# A nanobody against a DUF971 family protein

Target, a DUF971 family protein from Ilumatobacter: MSAGDVVGIEVERDSHMAVTFDDDVTVRYGVGELRLACPCATCVGRRNAGESVSPAVERGELVSITDAALAGAFGINLDWSDGHRTGIYAWTYLREAFDTGRLGTAA

Starting nanobody, numbered sequentially along its chain: EVQLVESGGGLVQTGDSLRLSCAASGSVFNRGVMAWFRQAPGKQRELVARVLLSGVANYADFAKVRFTISRDTAKQTVYLQMSSLRPEDTAVYYCAVLLVDIEYWGQGTQVTVSS

The predicted pose of the binder on its target:
């Protein structure tokens, strides 16, 4: 059963994004893990090549969400304090990453 | 380029403790979820424990009381402390780093618990 529909979104720019799905599961995604998990083609290419997506996050430095805009009904585009702005995070992508233990914690 | 090296396995007796270590040879330590899995003969590989970038740890039910995952950022190493070992814990234990779209696996270290 797909749980791609979202009924709530909360962004704490320096900390996390919390997403409530239509089955009443709320997942908290840390800003660092979201930045490292950016789904844009550039970041996918870097991960597949064994390269760093964000050296700043890997060093433990804060990379903040500077803007967030819904992408239709299917996801959210996040802009980052490091200037990166090409990632559109589908809700199904975020939910699957949580279900498989790759991103996020239950709130 | 990215390699994970497990160590610390061996033959022990029921009730013993054992500490497994995993070191990354590349720059992967702070890129994703670090985890331990195990695979006993004839069984599917199963999660034992994981630690997220936030430091939050999760454990399989069989591991919650007896096993502890931890990491040492200075040594770029993740550990699995196993106590009160039982014969059913006999398995190859694998270290993994799980990124959102790619996985890195070690070669595994054998743990054998005799009765």
């Amino acid at each position: 059963m797909s749980a791609g529909d979202v009924v709530g979104i909360e962004v704490e720019r320096d900390s996390h994004m919390a997403v409530t799905f239509d089955d009443d599961v709320t997942v908290r995604y840390g800003v660092g893990e979201l930045r490292l998990a950016c789904p844009c083609a550039t970041c996918v290419g870097r991960r597949n090549a064994g390269e760093s997506v964000s050296p700043a996050v890997e060093r433990g430095e804060l990379v903040s969400i500077t803007d967030a805009a819904l992408a239709g009904a299917f996801g959210i585009n996040l802009d980052w304090s490091d200037g990166h702005r090409t990632g559109i995070y589908a809700w199904t992508y975020l939910r699957e990453a949580f279900d498989t233990g790759r991103l996020g914690t239950a709130a | 380029e990215v390699q994970l090296v497990e160590s610390g396995g061996g033959l022990v007796q029921t009730g013993d403790s054992l500490r497994l270590s995993c070191a990354a040879s590349g720059s992967v330590f702070n890129r994703g979820v670090m985890a331990w899995f195990r695979q006993a003969p004839g069984k599917q590989r199963e999660l034992v424990a994981r630690v997220l970038l936030s430091g939050v740890a999760n454990y399989a039910d069989f591991a919650k009381v007896r096993f502890t995952i931890s990491r040492d950022t200075a040594k770029q190493t993740v550990y699995l402390q196993m106590s009160s070992l039982r014969p059913e814990d006999t398995a190859v234990y694998y270290c993994a780093v799980l990124l959102v779209d790619i996985e890195y696996w070690g070669q595994g270290t054998q743990v054998t618990v005799s009765s």

All structures and binding effects here come from computation, not from measurement.

## Contacts across the three CDRs

Problem: With the starting nanobody as the reference, how does the mutant R31K+L52G+Y104W fare?

Solution: Predicted affinity decreases sharply. In CDR1, Lys31 keeps the salt bridge to the target's Glu58 but loses arginine's hydrogen bond to the Gly50 backbone. In CDR2, Gly52 gives up leucine's contact with target Gly104, while Trp104, replacing a marginal CDR3 tyrosine, finds no lasting partner. Binder Val33 and Arg50 also leave the target's Gly101–Arg102 loop. No single edit can be blamed.

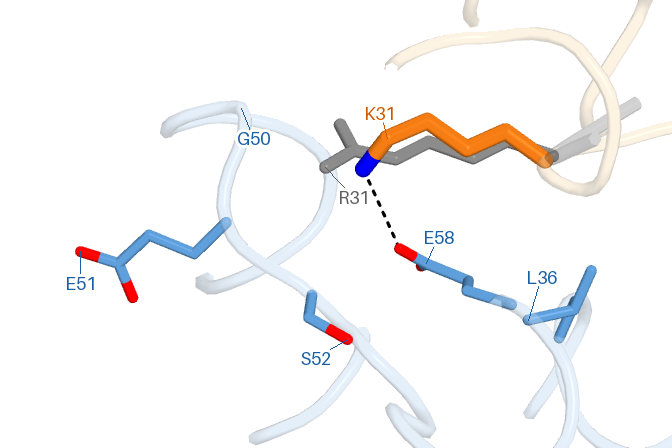
R31K near target Gly50 and Glu58, with the old side chain gray, the new one orange and target residues blue. In every panel, a dashed line is a polar contact in that particular model; the text follows the consensus of the predictions, so the two can differ.

Problem: What happens with R50Y+D101L, in CDR2 and CDR3?

Solution: There is a large decrease in predicted affinity, and the mutant cannot be placed reliably on the target. In the reference, binder Arg50 hydrogen-bonds to the backbone of target Gly101, and binder Asp101 forms a salt bridge with target Arg47. Leucine offers that arginine no countercharge, though either edit could be responsible.

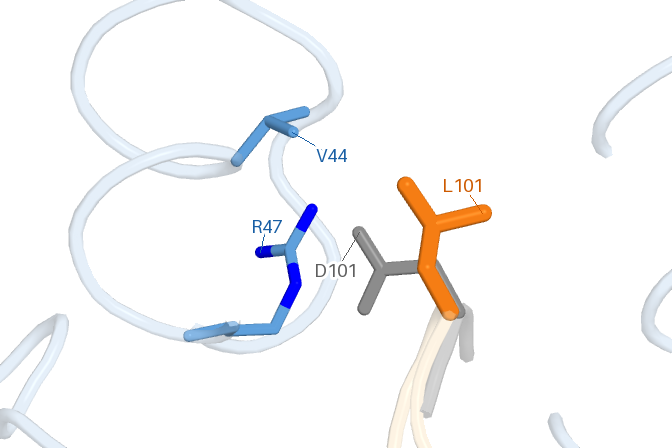
D101L laid onto the reference pose, beside target Val44 and Arg47.

Problem: How does R50H+V100Y+D101N compare with the reference?

Solution: Predicted affinity decreases steeply, leaving the binding mode uncertain. Binder Val100 nestles among the target's Ala37, Arg47 and Tyr93, where a tyrosine may be too big. Asn101 has aspartate's shape without its charge, and His50 lacks arginine's reach toward target Gly101. These effects cannot be separated.

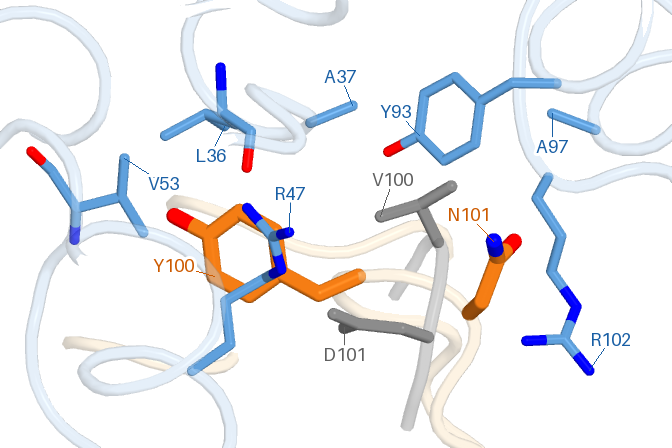
V100Y+D101N laid onto the reference pose, with target Ala37, Arg47 and Tyr93.

Problem: What follows when L52E+E103Q adds an acid to CDR2 and removes one from CDR3?

Solution: Predicted affinity decreases greatly, and no dependable complex emerges. Neutral Gln103 cannot reproduce glutamate's salt bridge to target Arg102. Glu52 puts a charge where leucine rested against target Gly104, which may also be costly.

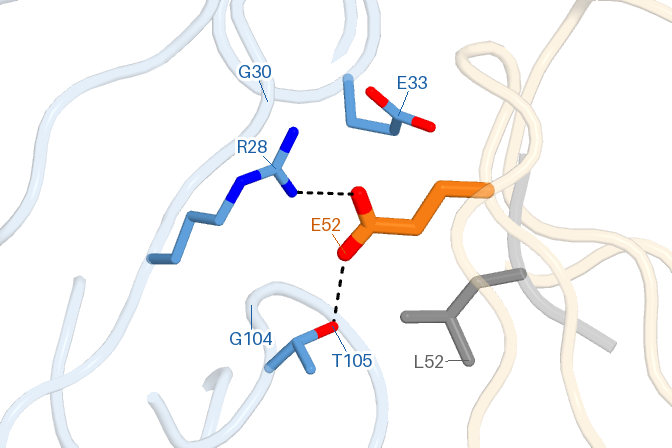
L52E near target Glu33, Gly104 and Thr105.

Problem: What does V33A+L53K+Y104A, with an edit in each CDR, do?

Solution: The result is a large decrease in predicted affinity, with no trustworthy placement. Binder Val33 leans on target Arg102 in the reference, and binder Leu53 on target Glu33. Lysine might seem a natural partner for that glutamate, but any benefit fails to show alongside the alanines, which trim Val33 and remove the peripheral Tyr104 ring.

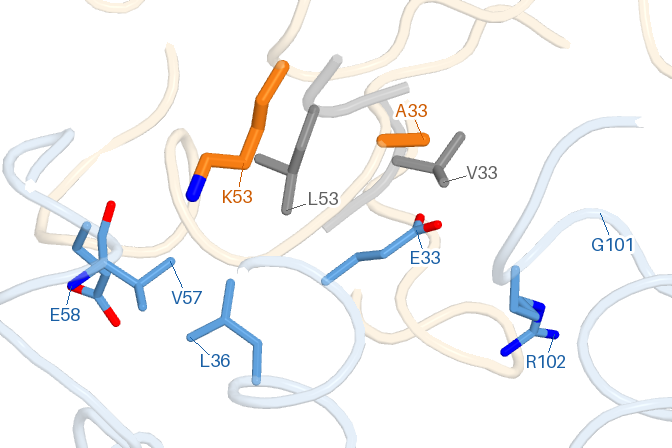
V33A+L53K laid onto the reference pose, near target Glu33 and Arg102.

## CDR3 between target Arg47 and Arg102

Problem: What is the effect of V100G alone?

Solution: Predicted affinity decreases sharply, and the pose becomes unreliable. Here the cause is one edit. Glycine removes the branched side chain that sits among the target's helical residues Ala37, Arg47 and Tyr93, probably both emptying that niche and loosening CDR3.

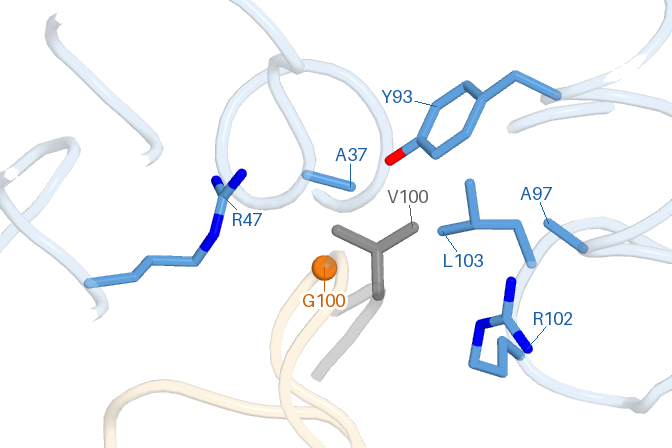
V100G among target Ala37, Arg47 and Tyr93.

Problem: How does the CDR3 mutant L99G+E103Y perform?

Solution: A steep decrease in predicted affinity comes with an unresolved binding mode. Binder Leu99 spans both target arginines, its side chain lying against Arg47 and its backbone hydrogen-bonding to Arg102. Glycine removes that side chain, and Tyr103 removes the charge paired with Arg102. Either loss could explain the result.

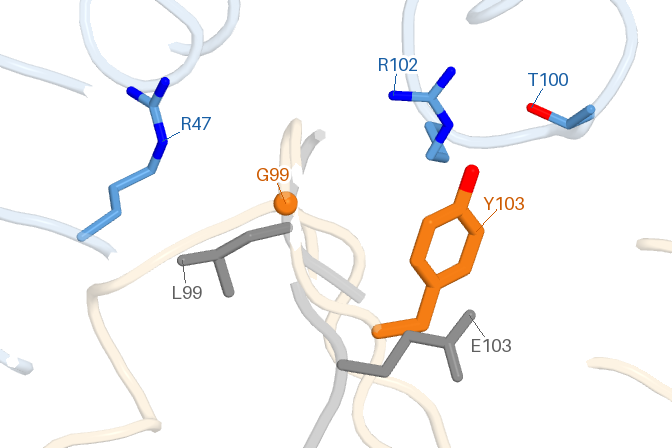
L99G+E103Y with target Arg47, Thr100 and Arg102.

Problem: What comes of exchanging one CDR3 hydrophobe for another in L98F?

Solution: Predicted affinity decreases by a wide margin, and the nanobody has no convincing position. Binder Leu98 lies against target Arg102. Aromatic rings can stack well on arginine, but the result suggests that this spot suits leucine's shape better than a rigid ring.

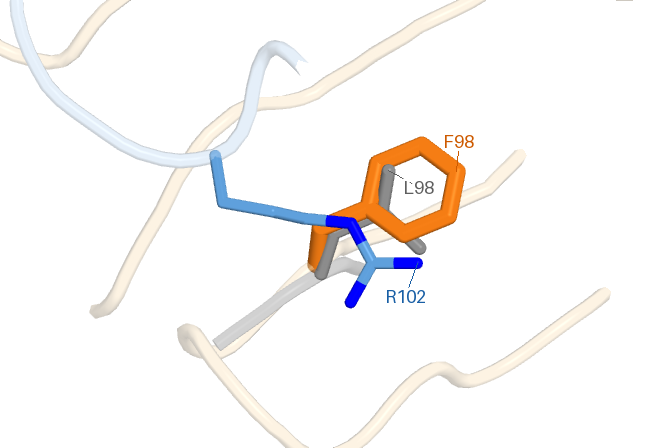
L98F beside target Arg102.

Problem: And what about L52Y+L98D?

Solution: Predicted affinity decreases greatly, with the complex left in doubt. Binder Asp98 could in principle pair with target Arg102, but it replaces leucine's nonpolar contact with a charge that is expensive to bury. Tyr52 also adds bulk near target Gly104, so the blame may be shared.

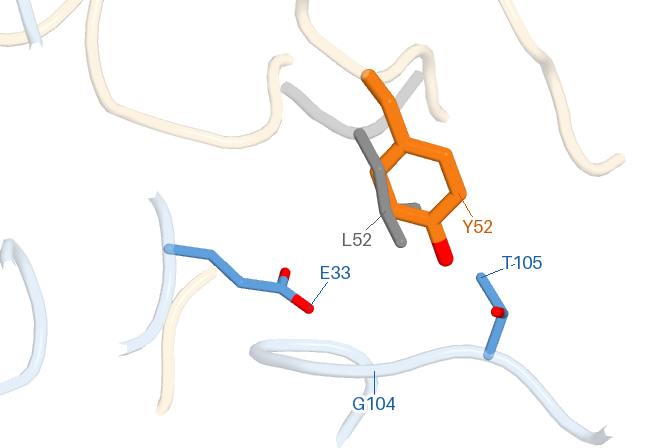
L52Y laid onto the reference pose, near target Glu33, Gly104 and Thr105.

## CDR2 and the flanks of CDR3

Problem: Where does L53Y+E103D stand against the reference?

Solution: Predicted affinity increases, and this mutant becomes the reference. Binder Leu53 reached only target Glu33, whereas Tyr53 spreads over Gly32, Glu33 and Leu36 on a target helix. The shorter Asp103 keeps the salt bridge to target Arg102. Binder Val100 gains target Leu103, and binder Tyr104 hydrogen-bonds to the Arg47 backbone, while binder Arg50 and Val56 loosen their hold. The ring's broader coverage is a plausible cause, although neither edit is tested alone.

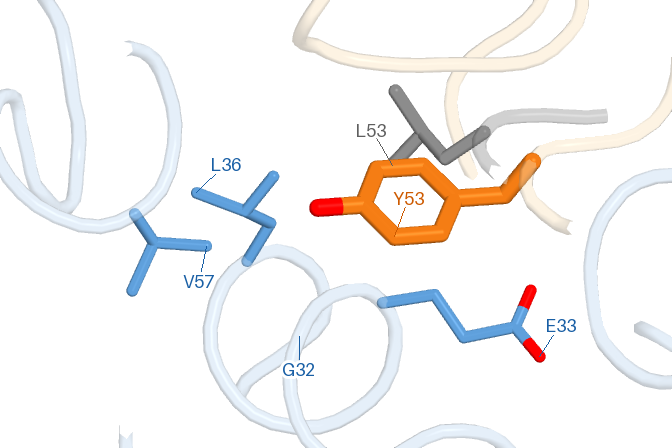
L53Y against target Gly32, Glu33 and Leu36.

Problem: What does removing a methylene from CDR3 with I102V do?

Solution: Predicted affinity increases, so Val102 is carried into the reference. It touches target Arg47, just as isoleucine does in the preceding design. The new contacts appear elsewhere: binder Val2 and Tyr104 meet target Gly50, and binder Arg31 meets target Ser52. The smaller side chain may let the nanobody settle closer to this loop.

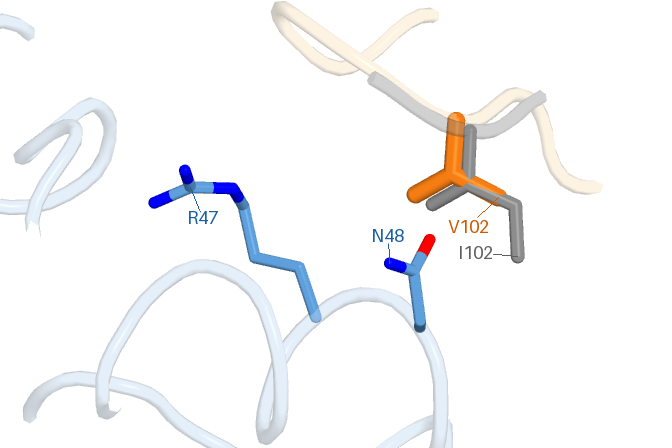
I102V beside target Arg47 and Asn48.

Problem: How does L99Y, in the middle of CDR3, turn out?

Solution: It brings a decrease in predicted affinity. Binder Tyr99 still touches target Arg47 and adds contact with Leu36, including a hydrogen bond to that residue's backbone. However, its own backbone bond to target Arg102 disappears, binder Val100 leaves target Tyr93, and the recently gained Val2 and Arg31 contacts go. The ring seems to win its interactions by displacing its neighbours.

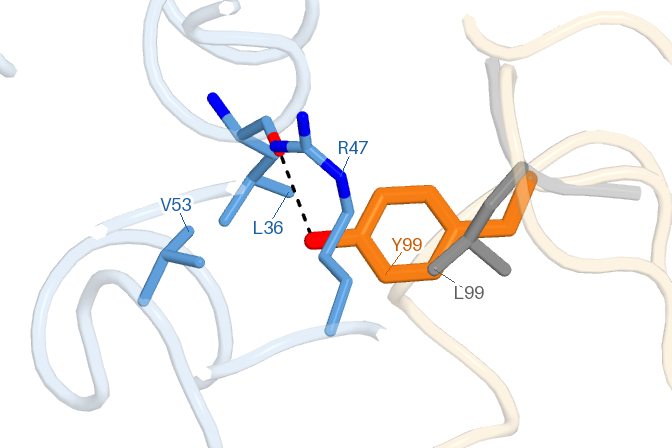
L99Y near target Leu36, Arg47 and Val53.

Problem: What results from the CDR2 mutant R50Y+L52H?

Solution: Predicted affinity decreases sharply, and no credible pose is found. In the current reference, binder Arg50 and Leu52 only graze the target loop around Gly101, so lost contacts explain little. The rings may crowd the interface or disturb CDR2 itself.

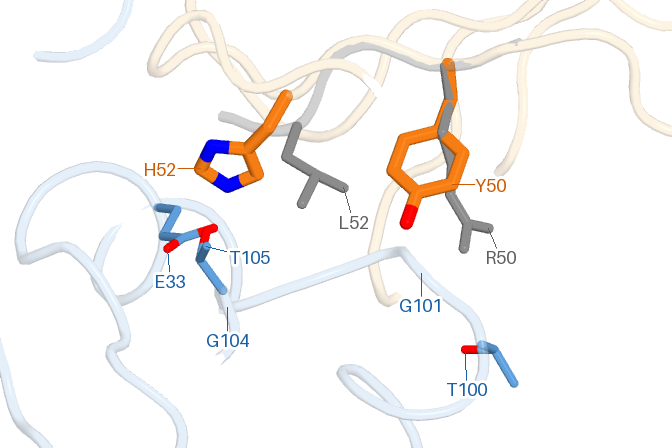
R50Y+L52H laid onto the reference pose, near target Thr100, Gly101, Gly104 and Thr105.

## CDR1

Problem: What does R31N do by itself?

Solution: Predicted affinity decreases. Binder Asn31 hydrogen-bonds to target Glu58, but gives up arginine's salt bridge, its bond to the Gly50 backbone and its contact with Ser52. Binder Ser27 shifts from target Glu58 to Ser52. With the rest of CDR1 unchanged, the new contacts apparently do not repay those losses.

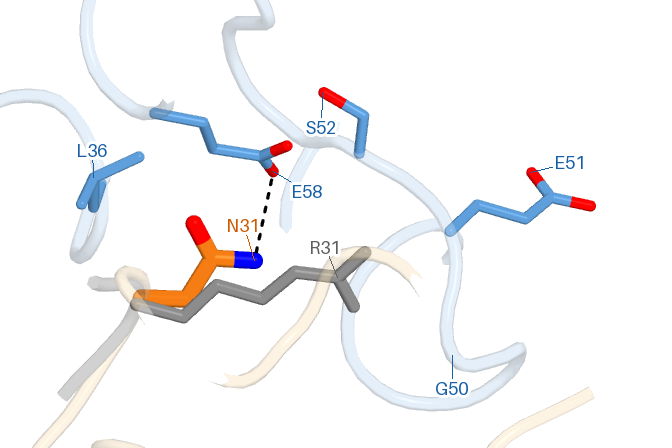
R31N near target Gly50, Ser52 and Glu58.

Problem: How does the broader CDR1 change F29S+R31I+G32L fare?

Solution: Predicted affinity increases, and all three edits join the reference. Binder Ile31 abandons arginine's interactions and merely brushes target Leu36. But Leu32, replacing a glycine with no stable contact, now lies against the target's Glu33, Leu36 and Leu103. Ser29 reaches target Ser52, which phenylalanine did not, and binder Asn30 gains target Arg47, Ser52 and a hydrogen bond to the Glu51 backbone. The loop appears to trade its salt bridge for a better overall fit, though no edit can be credited alone.

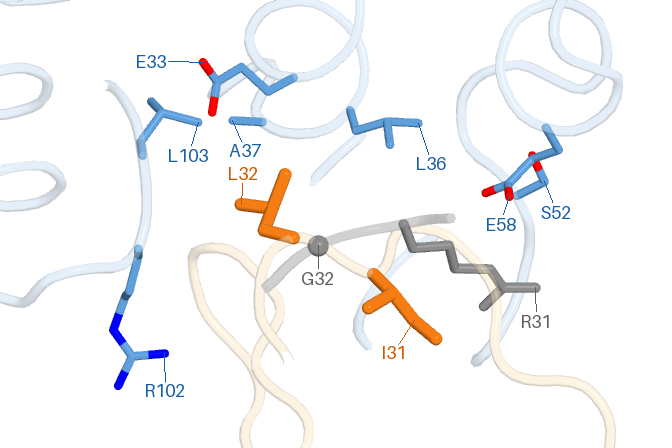
R31I+G32L with target Glu33, Leu36, Glu58 and Leu103.

## The surface around target Leu36 and Arg47

Problem: What is the outcome of Y53R+V100L?

Solution: A large decrease in predicted affinity follows. Binder Arg53 keeps target Leu36 and hydrogen-bonds to the Val57 backbone, but loses tyrosine's coverage of Gly32 and Glu33. Leu100 retains target Ala37 and Arg47 while exchanging Tyr93 for Leu103, and binder Leu99 comes off Arg47. The longer side chain may sit poorly in valine's niche, though either edit could contribute.

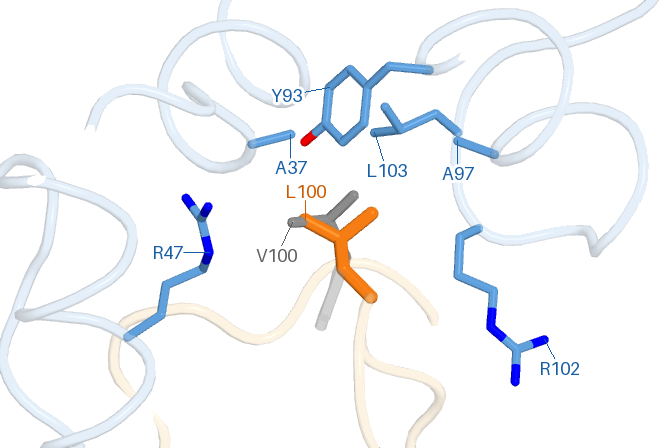
V100L among target Ala37, Arg47, Tyr93 and Leu103.

Problem: What happens with the single CDR3 edit D101Y?

Solution: Predicted affinity decreases steeply. Binder Tyr101 touches target Tyr93 instead of Arg47, and the salt bridge is gone. Binder Leu99 also loses Arg47, and Leu32 slides from target Glu33 and Leu36 to Ala37. Together with the Leu101 and Asn101 mutants, this suggests that the negative charge helps hold CDR3 in place.

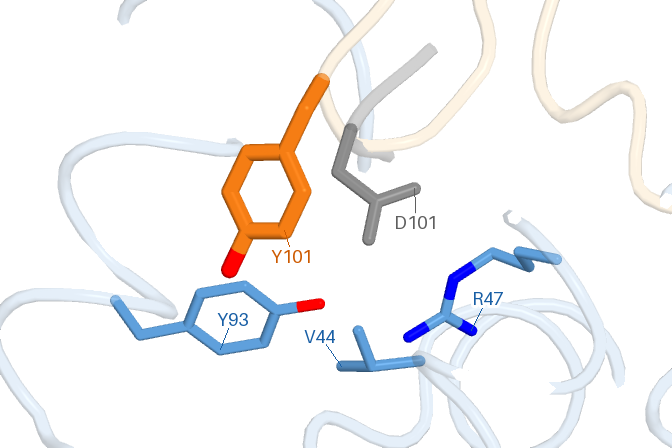
D101Y with target Val44, Arg47 and Tyr93.

Problem: How does N30S+V102Y, in CDR1 and CDR3, compare?

Solution: Predicted affinity decreases greatly. Binder Ser30 keeps target Arg47 and hydrogen-bonds to Glu58, but loses asparagine's bonds to the Glu51 and Val53 backbones and its contact with Ser52. Tyr102 leaves target Arg47 to hydrogen-bond with Asn48. The new bonds apparently cannot compensate, and the two edits' shares remain unknown.

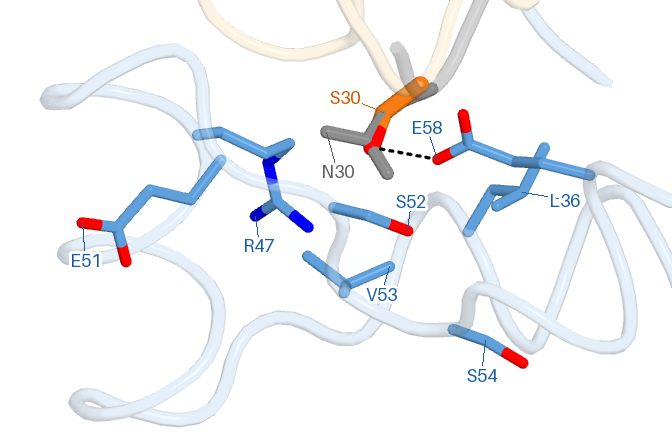
N30S beside target Arg47, Glu51, Ser52, Val53 and Glu58.

## The whole interface

The best design carries F29S+R31I+G32L+L53Y+I102V+E103D. Its predicted affinity is far higher than the starting nanobody's, and its interface is modelled with confidence.

Final sequence: EVQLVESGGGLVQTGDSLRLSCAASGSVSNILVMAWFRQAPGKQRELVARVLYSGVANYADFAKVRFTISRDTAKQTVYLQMSSLRPEDTAVYYCAVLLVDVDYWGQGTQVTVSS

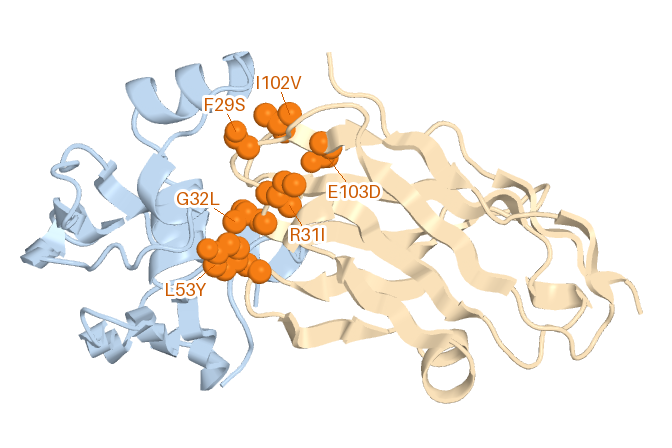
The final complex, with the target pale blue, the binder pale orange and side chains that differ from the start as orange spheres.

The predictions favor a CDR3 that engages both Arg47 and Arg102 of the target. Acids at binder positions 101 and 103 supply the salt bridges, with aspartate serving at both. Around them, aliphatic side chains of the right size do best: leucine at 98 and 99, valine at 100 for the target's Ala37–Arg47–Tyr93 niche, and valine at 102.

Extra nonpolar surface appears welcome around target Glu33 and Leu36, covered by binder Tyr53 and Leu32, although both arrive with other edits. Binder Asn30 provides hydrogen bonds to the backbone of the target's Glu51–Val53 loop, with Ser29 alongside. The salt bridge from binder position 31 is dispensable once CDR1 is reshaped.

The predictions argue against removing either CDR3 acid, putting glycine at 100, or placing aromatic rings at 98 through 101. On weaker evidence from combined edits, they also discourage a positive charge at binder position 53 and replacing binder Arg50 or Leu52. A new hydrogen bond offers little when it comes at the expense of the surrounding fit.